# Side-chain replacements in a minibinder against a nuclear transport factor 2 family protein

The target was a nuclear transport factor 2 family protein from *Novosphingobium bradum*.

Target sequence: MTLEELIARESIRDTLAVVSRAGDHLDVEAYVGSFTPDGLLEYGTRLHNAGREAIRAWMEGARRHADKRGLIRHNVTSTCIELTGPVGAPTGAQVRSYYHVYTGIGPDHFGWYEDRFEPCEGRWLLAHRAVGVDWVSPESRFAPRQ

Starting binder sequence: SKKLKKIMDGIMDKIAPILNALKAALAAVEAKYPGSKSPDVLKTIETLNEAIDEAKLILLRYPMNHEKR

Structure prediction before any mutation:
């Protein structure tokens, strides 16, 4: 592993932490700045936020409902980083991780991120994040209403 | 049931373009009246944002409960 590869991997892990904490604290600019200018944030097959302006609007939507939100913590675990491009001089990365969301009910929901990172603005930033869900607590505000 | 899932998938496919149309309408209002303090313009923006937020919630909640890997 070259120094350039080690720096890329470390920067990726820092960005994963920054974006999750920014989301939890409704730090809109830190969240948006964790994506490349044309970055894509995608929930399932139908909800796409393309580019920083769309992602900002997504986060401003969350901020409009901050009074309903309460305690929330996204924990990112089991991170697998695959550097792509020239050997020893990566130009991208495919990154897979699990996330677990805790709220006032405790475990709320969990799932996975499938991420693409690339060098941008002296960091490694999210060019694409696909968000999936594996489980939702029956007590979650995202559970089906019965 | 697979039949109910297909019906719900069809409904979600119709909601997704509605969300895009609402976003476009908001962008058009903001472009036509940049920085406006008109109560009518501000109320229109608020109404569009509320509609956008509801559509986003529907499109978020459905895959969280129905589109698992």
């Amino acid at each position: 592993m070259t120094l350039e590869e080690l720096i890329a991997r470390e920067s990726i892990r820092d960005t994963l932490a920054v974006v999750s904490r920014a989301g939890d604290h409704l730090d809109v600019e830190a969240y948006v700045g964790s994506f490349t200018p044309d970055g894509l944030l995608e929930y399932g097959t139908r909800l796409h936020n393309a580019g920083r302006e769309a992602i900002r609007a997504w986060m401003e939507g969350a901020r409009r409902h901050a009074d309903k939100r309460g305690l929330i913590r996204h924990n990112v675990t089991s991170t697998c980083i695959e550097l792509t491009g020239p050997v020893g001089a990566p130009t991208g990365a495919q990154v897979r991780s699990y996330y677990h969301v805790y709220t006032g009910i405790g475990p709320d929901h969990f799932g996975w991120y499938e991420d693409r990172f690339e060098p941008c603005e002296g960091r490694w930033l999210l060019a694409h994040r696909a968000v999936g869900v594996d489980w939702v607590s029956p007590e979650s505000r995202f559970a089906p209403r019965q | 049931s697979k039949k109910l899932k297909k019906i719900m998938d069809g409904i979600m496919d119709k909601i997704a373009p509605i969300l895009n149309a609402l976003k476009a309408a908001l962008a058009a209002v903001e472009a036509k009246y940049p920085g406006s303090k008109s109560p009518d313009v501000l109320k229109t923006i608020e109404t569009l944002n509320e509609a956008i937020d509801e559509a986003k919630l529907i499109l978020l909640r459905y895959p969280m409960n129905h589109e698992k890997r």

Structures were predicted and binding changes scored by computer; nothing was measured in the laboratory.

## Asp13Glu

Asp13, in the binder's first helix, formed a salt bridge with target Arg46. Replacing it with glutamate was predicted to weaken binding, and the starting design remained the running best. The mutant could not be placed reliably on the target. Glutamate keeps the charge, so its extra methylene may have spoiled the geometry of the pair.

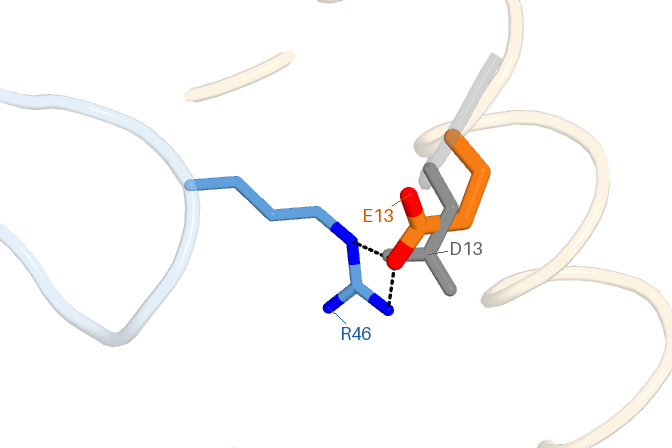
Asp13Glu beside target Arg46, with the old side chain gray, the new one orange and target residues blue. Dashes in these pictures mark polar contacts in a single prediction; only those that persist from model to model count as bonds in the text.

## Pro63Lys

Pro63, in the binder's second helix, had no consistent contact with the target. Lysine here gave a predicted gain, and this mutant became the running best. Lys63 rested against target Tyr43, and binder Ala16 now touched target Arg46. Besides adding contact, removing proline restores a backbone NH, which may have steadied the helix.

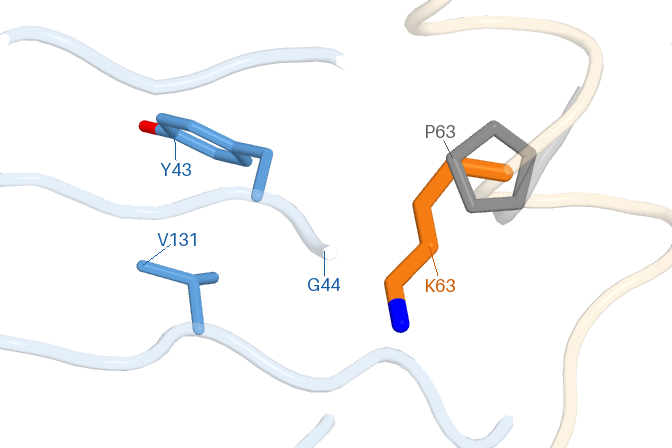
Pro63Lys with target Tyr43, Gly44 and Val131.

## Asp53Asn and Leu59Trp

In the second helix, Asp53 made a salt bridge to target Arg64 and a hydrogen bond to target His65, while Leu59 lay against target Arg46 and Leu47. The double mutant was far less likely to bind, by the model, and had no dependable pose. Lost charge, added bulk or both could have been responsible.

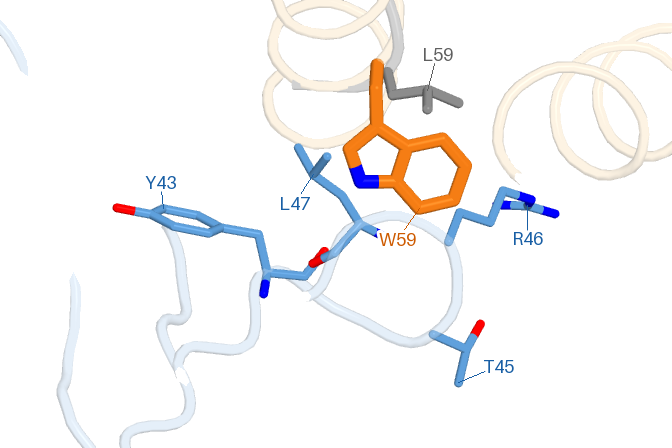
Leu59Trp overlaid on the earlier pose, with target Tyr43, Thr45, Arg46 and Leu47.

## Asp53Thr and Met64Arg

This mutant changed Asp53, the partner of target Arg64 and His65, together with Met64, which nestled among target His109, Val133, Val136 and Phe142. The predicted loss was large, and no convincing complex emerged. Threonine cannot form a salt bridge, and arginine brings charge to a largely nonpolar patch, but their effects could not be separated.

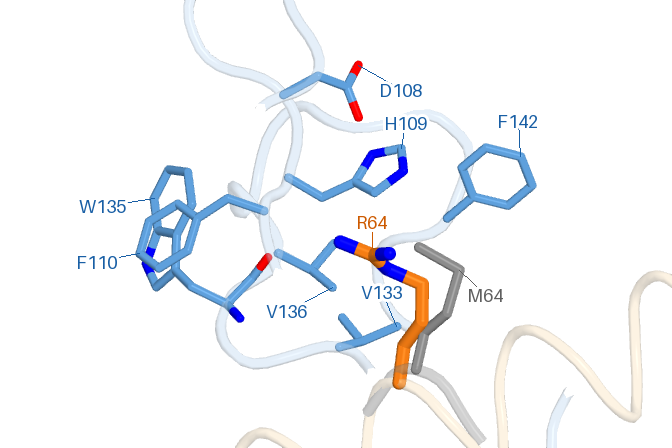
Met64Arg overlaid on the earlier pose, with target residues including His109, Val133, Val136 and Phe142.

## Asp53Ala and Arg61Gln

Asp53, which bridged to target Arg64, was next replaced alongside Arg61. That second-helix arginine hydrogen-bonded to the backbone of target Arg141 and leaned on Phe142, close to the like charge of Arg145. The pair was predicted to impair binding severely, leaving the pose uncertain. Any relief of repulsion was apparently outweighed. All three Asp53 mutants had lost the carboxylate, although each carried another replacement.

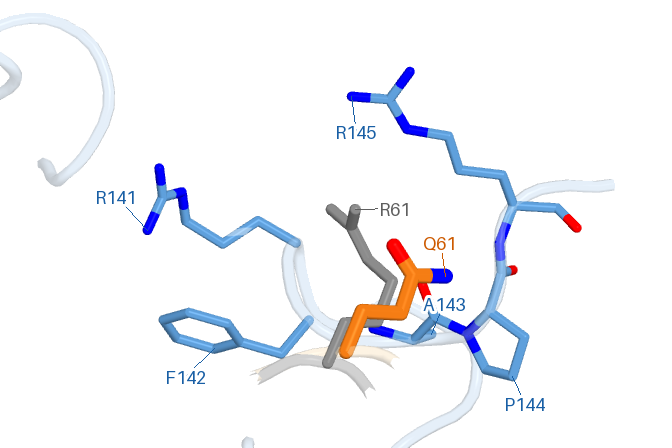
Arg61Gln overlaid on the earlier pose, with target Arg141 through Arg145.

## Asn49Arg

Binder Asn49, earlier in the second helix, touched target Arg64. With arginine in its place, the design was far inferior by the score. No trustworthy pose was found, plausibly because two long, positive side chains would have faced each other.

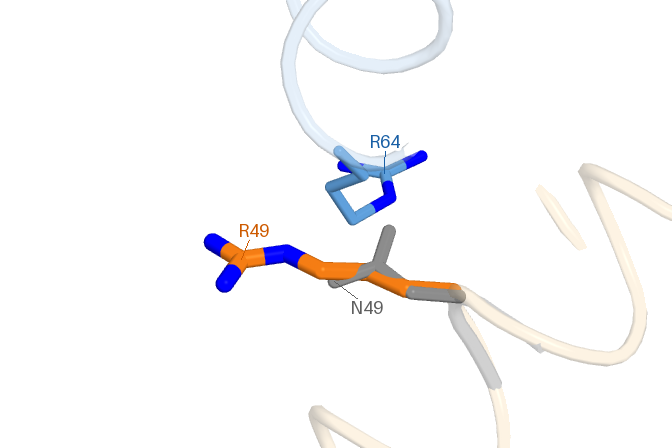
Asn49Arg overlaid on the earlier pose, with target Arg64.

## Asp9Phe and Arg61Thr

Asp9, in the first helix, formed another salt bridge with target Arg46, and Arg61 engaged the target loop at Arg141 and Phe142. Replacing both brought a large predicted loss and an unresolved binding mode. Phenylalanine lacks the charge and threonine the reach of the original residues; either might have mattered.

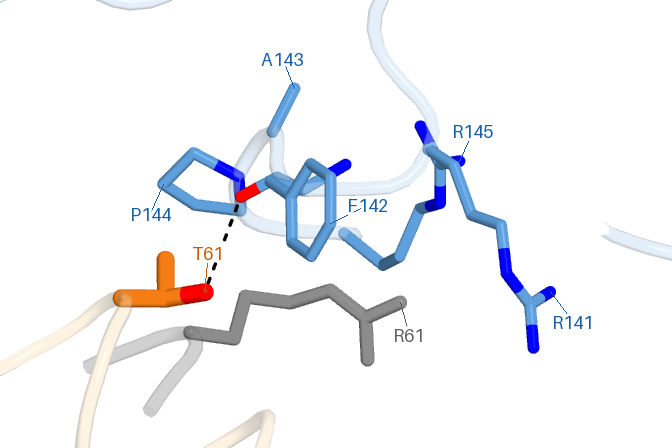
Arg61Thr with target Arg141 through Arg145.

## Met12Gln

Met12, in the binder's first helix, lay against target Arg46. Glutamine was predicted to weaken binding sharply, and the model could not position the mutant with confidence. The two side chains are similar in length, suggesting that methionine's nonpolar character mattered, perhaps for covering the arginine's hydrocarbon stem.

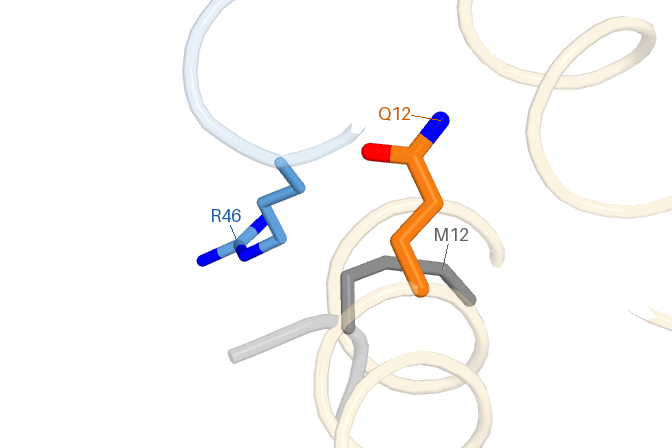
Met12Gln beside target Arg46.

## Lys56Pro

Lys56, within the second helix, rested on target Trp58. Proline made the design much less likely to bind, by the model, which settled on no pose. A proline here would interrupt backbone hydrogen bonding and probably distort the helix carrying most of the interface.

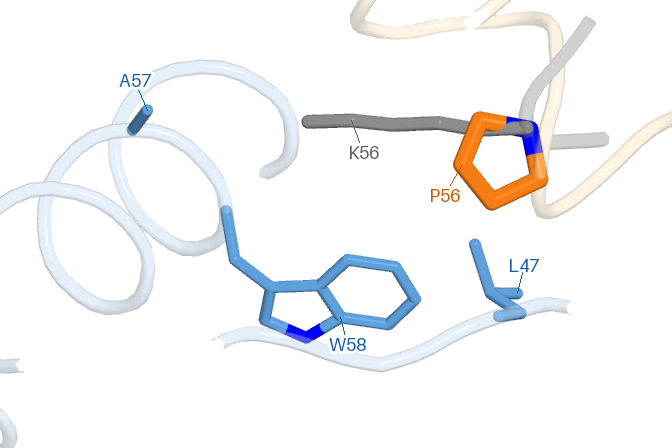
Lys56Pro overlaid on the earlier pose, with target Leu47, Ala57 and Trp58.

## Met12Ala and Lys56Tyr

Met12 and Lys56, which touched target Arg46 and Trp58 respectively, were replaced together. The result was a large predicted loss. Ala12 still touched Arg46, while Tyr56 contacted target Leu47 and Trp58 and hydrogen-bonded to target Asn49. Binder Glu67 gained a hydrogen bond to target Thr45, but binder Asp9 lost its salt bridge to Arg46. That loss may have outweighed the additions, though neither replacement could be blamed alone.

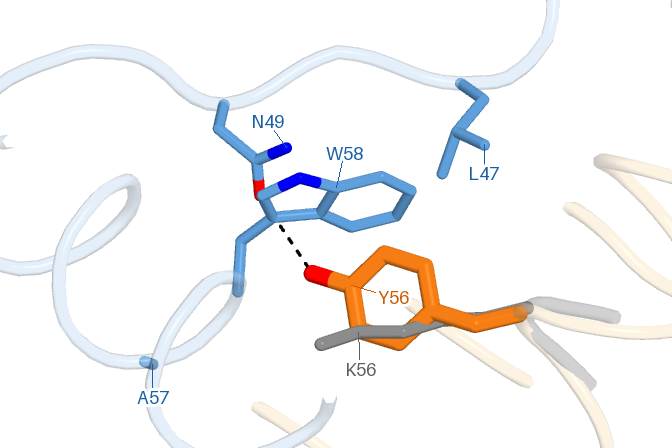
Lys56Tyr with target Leu47, Asn49, Ala57 and Trp58.

## Asp9Ser

Here binder Asp9, a salt-bridge partner of target Arg46, was changed by itself. Serine was predicted to impair binding greatly and yielded no reliable complex. Since both serine and the earlier phenylalanine are neutral, the negative charge was probably what this position needed.

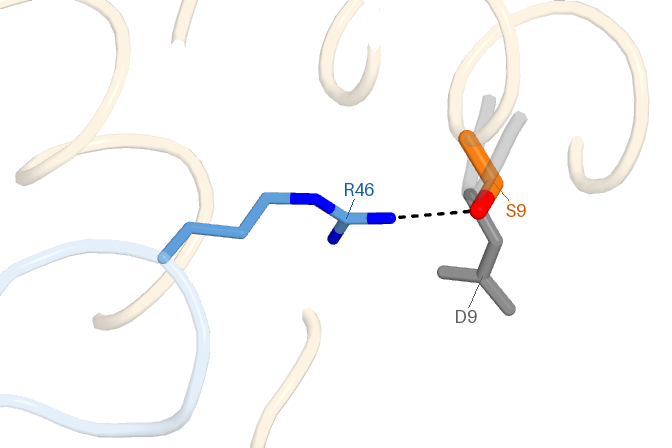
Asp9Ser beside target Arg46.

## Leu59Thr

Binder Leu59 sat against target Arg46 and Leu47. The threonine mutant was far inferior by the score, and its placement was uncertain. Threonine is shorter, more polar and less suited to helices. Together with the earlier tryptophan double mutant, this hinted that a medium-sized aliphatic residue fitted best.

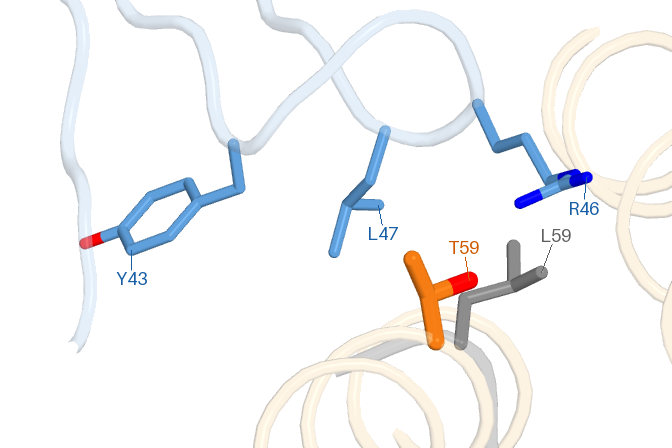
Leu59Thr overlaid on the earlier pose, with target Tyr43, Arg46 and Leu47.

## Lys56Glu

Binder Lys56, lying on target Trp58, was changed to the oppositely charged glutamate. This was predicted to strengthen binding, and the mutant became the running best, retaining Lys63. Glu56 still rested on Trp58 and formed no new salt bridge, so contacts did not explain the gain. An acidic residue that is comfortable in a helix may have suited this arginine-rich target surface.

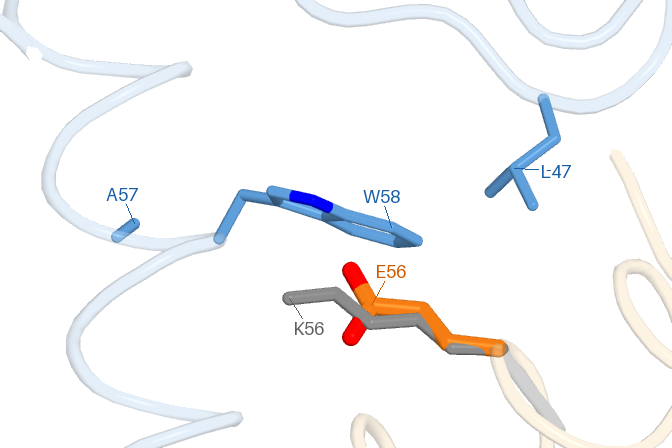
Lys56Glu with target Leu47, Ala57 and Trp58.

## Asp13Glu and Met64Ser

This mutant lengthened Asp13, paired with target Arg46, and shortened Met64, set among target His109, Val133, Val136 and Phe142. Predicted binding fell steeply, with no credible pose. Asp13Glu alone had cost less in the starting design, suggesting that serine added to the damage by leaving the nonpolar patch unfilled.

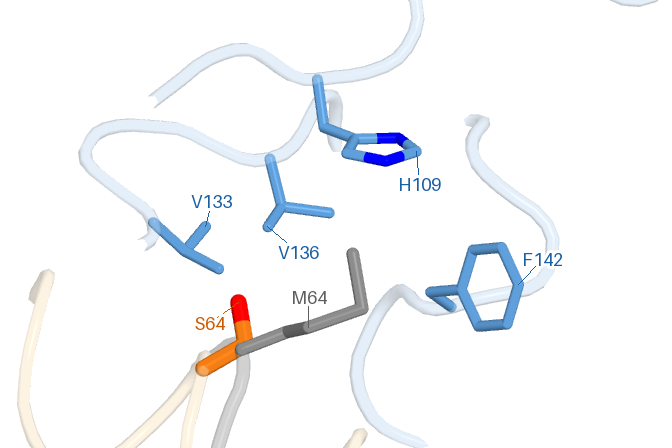
Met64Ser overlaid on the earlier pose, with target His109, Val133, Val136 and Phe142.

## Asn65Asp

Asn65, at the end of the binder's second helix, hydrogen-bonded to the backbone of target Phe142 and touched Pro144. Aspartate produced a large predicted loss, and the complex was poorly defined. Though nearly identical in shape, aspartate lacks the amide NH₂ that had probably donated the hydrogen bond.

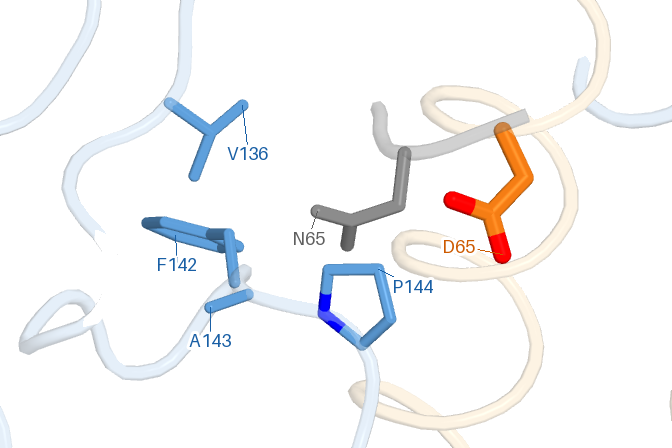
Asn65Asp with target Val136, Phe142, Ala143 and Pro144.

## Leu60Trp

Leu60, in the second helix, contacted target Tyr43, Leu47 and Phe142. The tryptophan mutant was less likely to bind, by the model. Trp60 kept Tyr43 and Phe142 but exchanged Leu47 for Val133, suggesting that the larger ring fitted this hydrophobic site less comfortably.

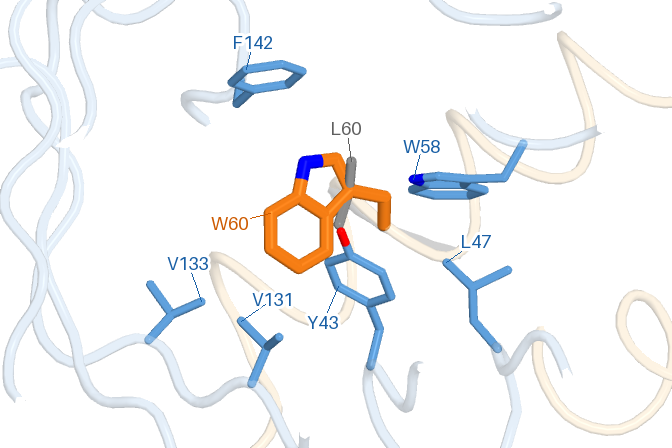
Leu60Trp with target residues including Tyr43, Leu47, Val133 and Phe142.

## Asn49His

In the running best, binder Asn49 both touched and hydrogen-bonded to target Arg64. Histidine left predicted binding essentially unchanged and was not carried forward. His49 preserved both interactions. Unlike arginine, histidine is usually neutral and can accept a hydrogen bond, which probably explained why it was tolerated.

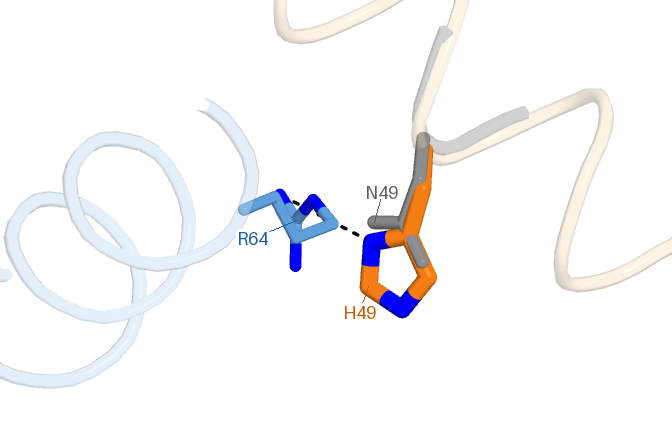
Asn49His beside target Arg64.

## Pro17Ala and Lys63His

Pro17, in the first helix, had no consistent target contact, while Lys63 rested on target Tyr43. Replacing both was predicted to improve binding, and this mutant became the running best. Ala17 still made no lasting contact. His63 touched target Tyr43 and Gly44 and hydrogen-bonded to the backbone of Val131, while binder Glu67 gained a hydrogen bond to target Thr45. The added contacts, a more regular first helix or both may have helped.

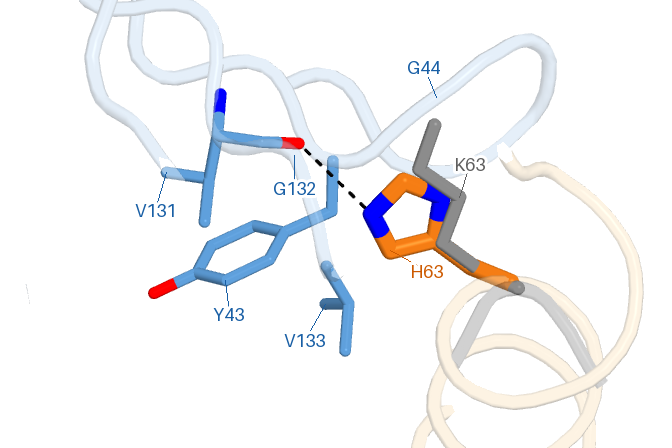
Lys63His with target Tyr43, Gly44, Val131, Gly132 and Val133.

## The final design and the target's preferences

That last mutant was the best overall. It differed from the start by Pro17Ala, Lys56Glu and Pro63His, was far superior by the score, and had a confidently predicted interface.

Final binder sequence: SKKLKKIMDGIMDKIAAILNALKAALAAVEAKYPGSKSPDVLKTIETLNEAIDEAELILLRYHMNHEKR

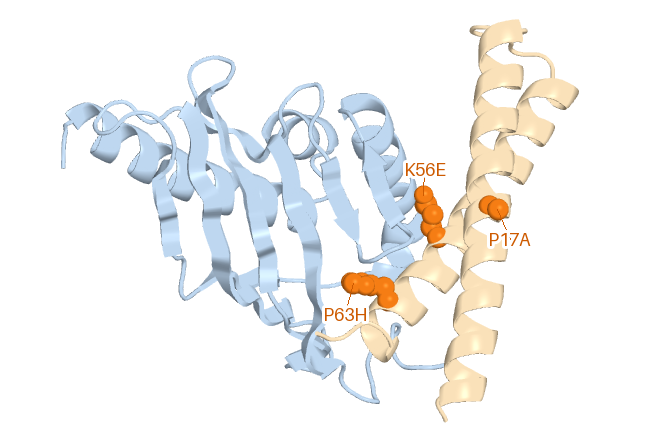
The final complex, with the target pale blue, the binder pale orange and side chains that differ from the start as orange spheres.

The predictions favored surrounding target Arg46 with short acidic residues at binder positions 9 and 13, supported by nonpolar Met12 and Leu59. Opposite target Arg64, they favored a neutral hydrogen-bond acceptor at 49 and probably aspartate at 53, although that position was never changed alone.

The target's hydrophobic surface around Tyr43, Leu47, Val133, Val136 and Phe142 appeared best served by binder Leu60 and Met64. Binder Asn65 and Arg61 hydrogen-bonded to the backbone of the neighboring target loop; the evidence for Met64 and Arg61 came only from double mutants. Glutamate was preferred at 56, and at 63 the model favored a residue reaching target Tyr43, with histidine, accompanied by Ala17, faring best.

The predictions argued against proline at 56 or 63, arginine at 49, tryptophan at 60, and polar residues at 12 or 59. Even the conservative replacements Asp13Glu and Asn65Asp were disfavored, suggesting that these contacts required a particular length and hydrogen-bonding ability.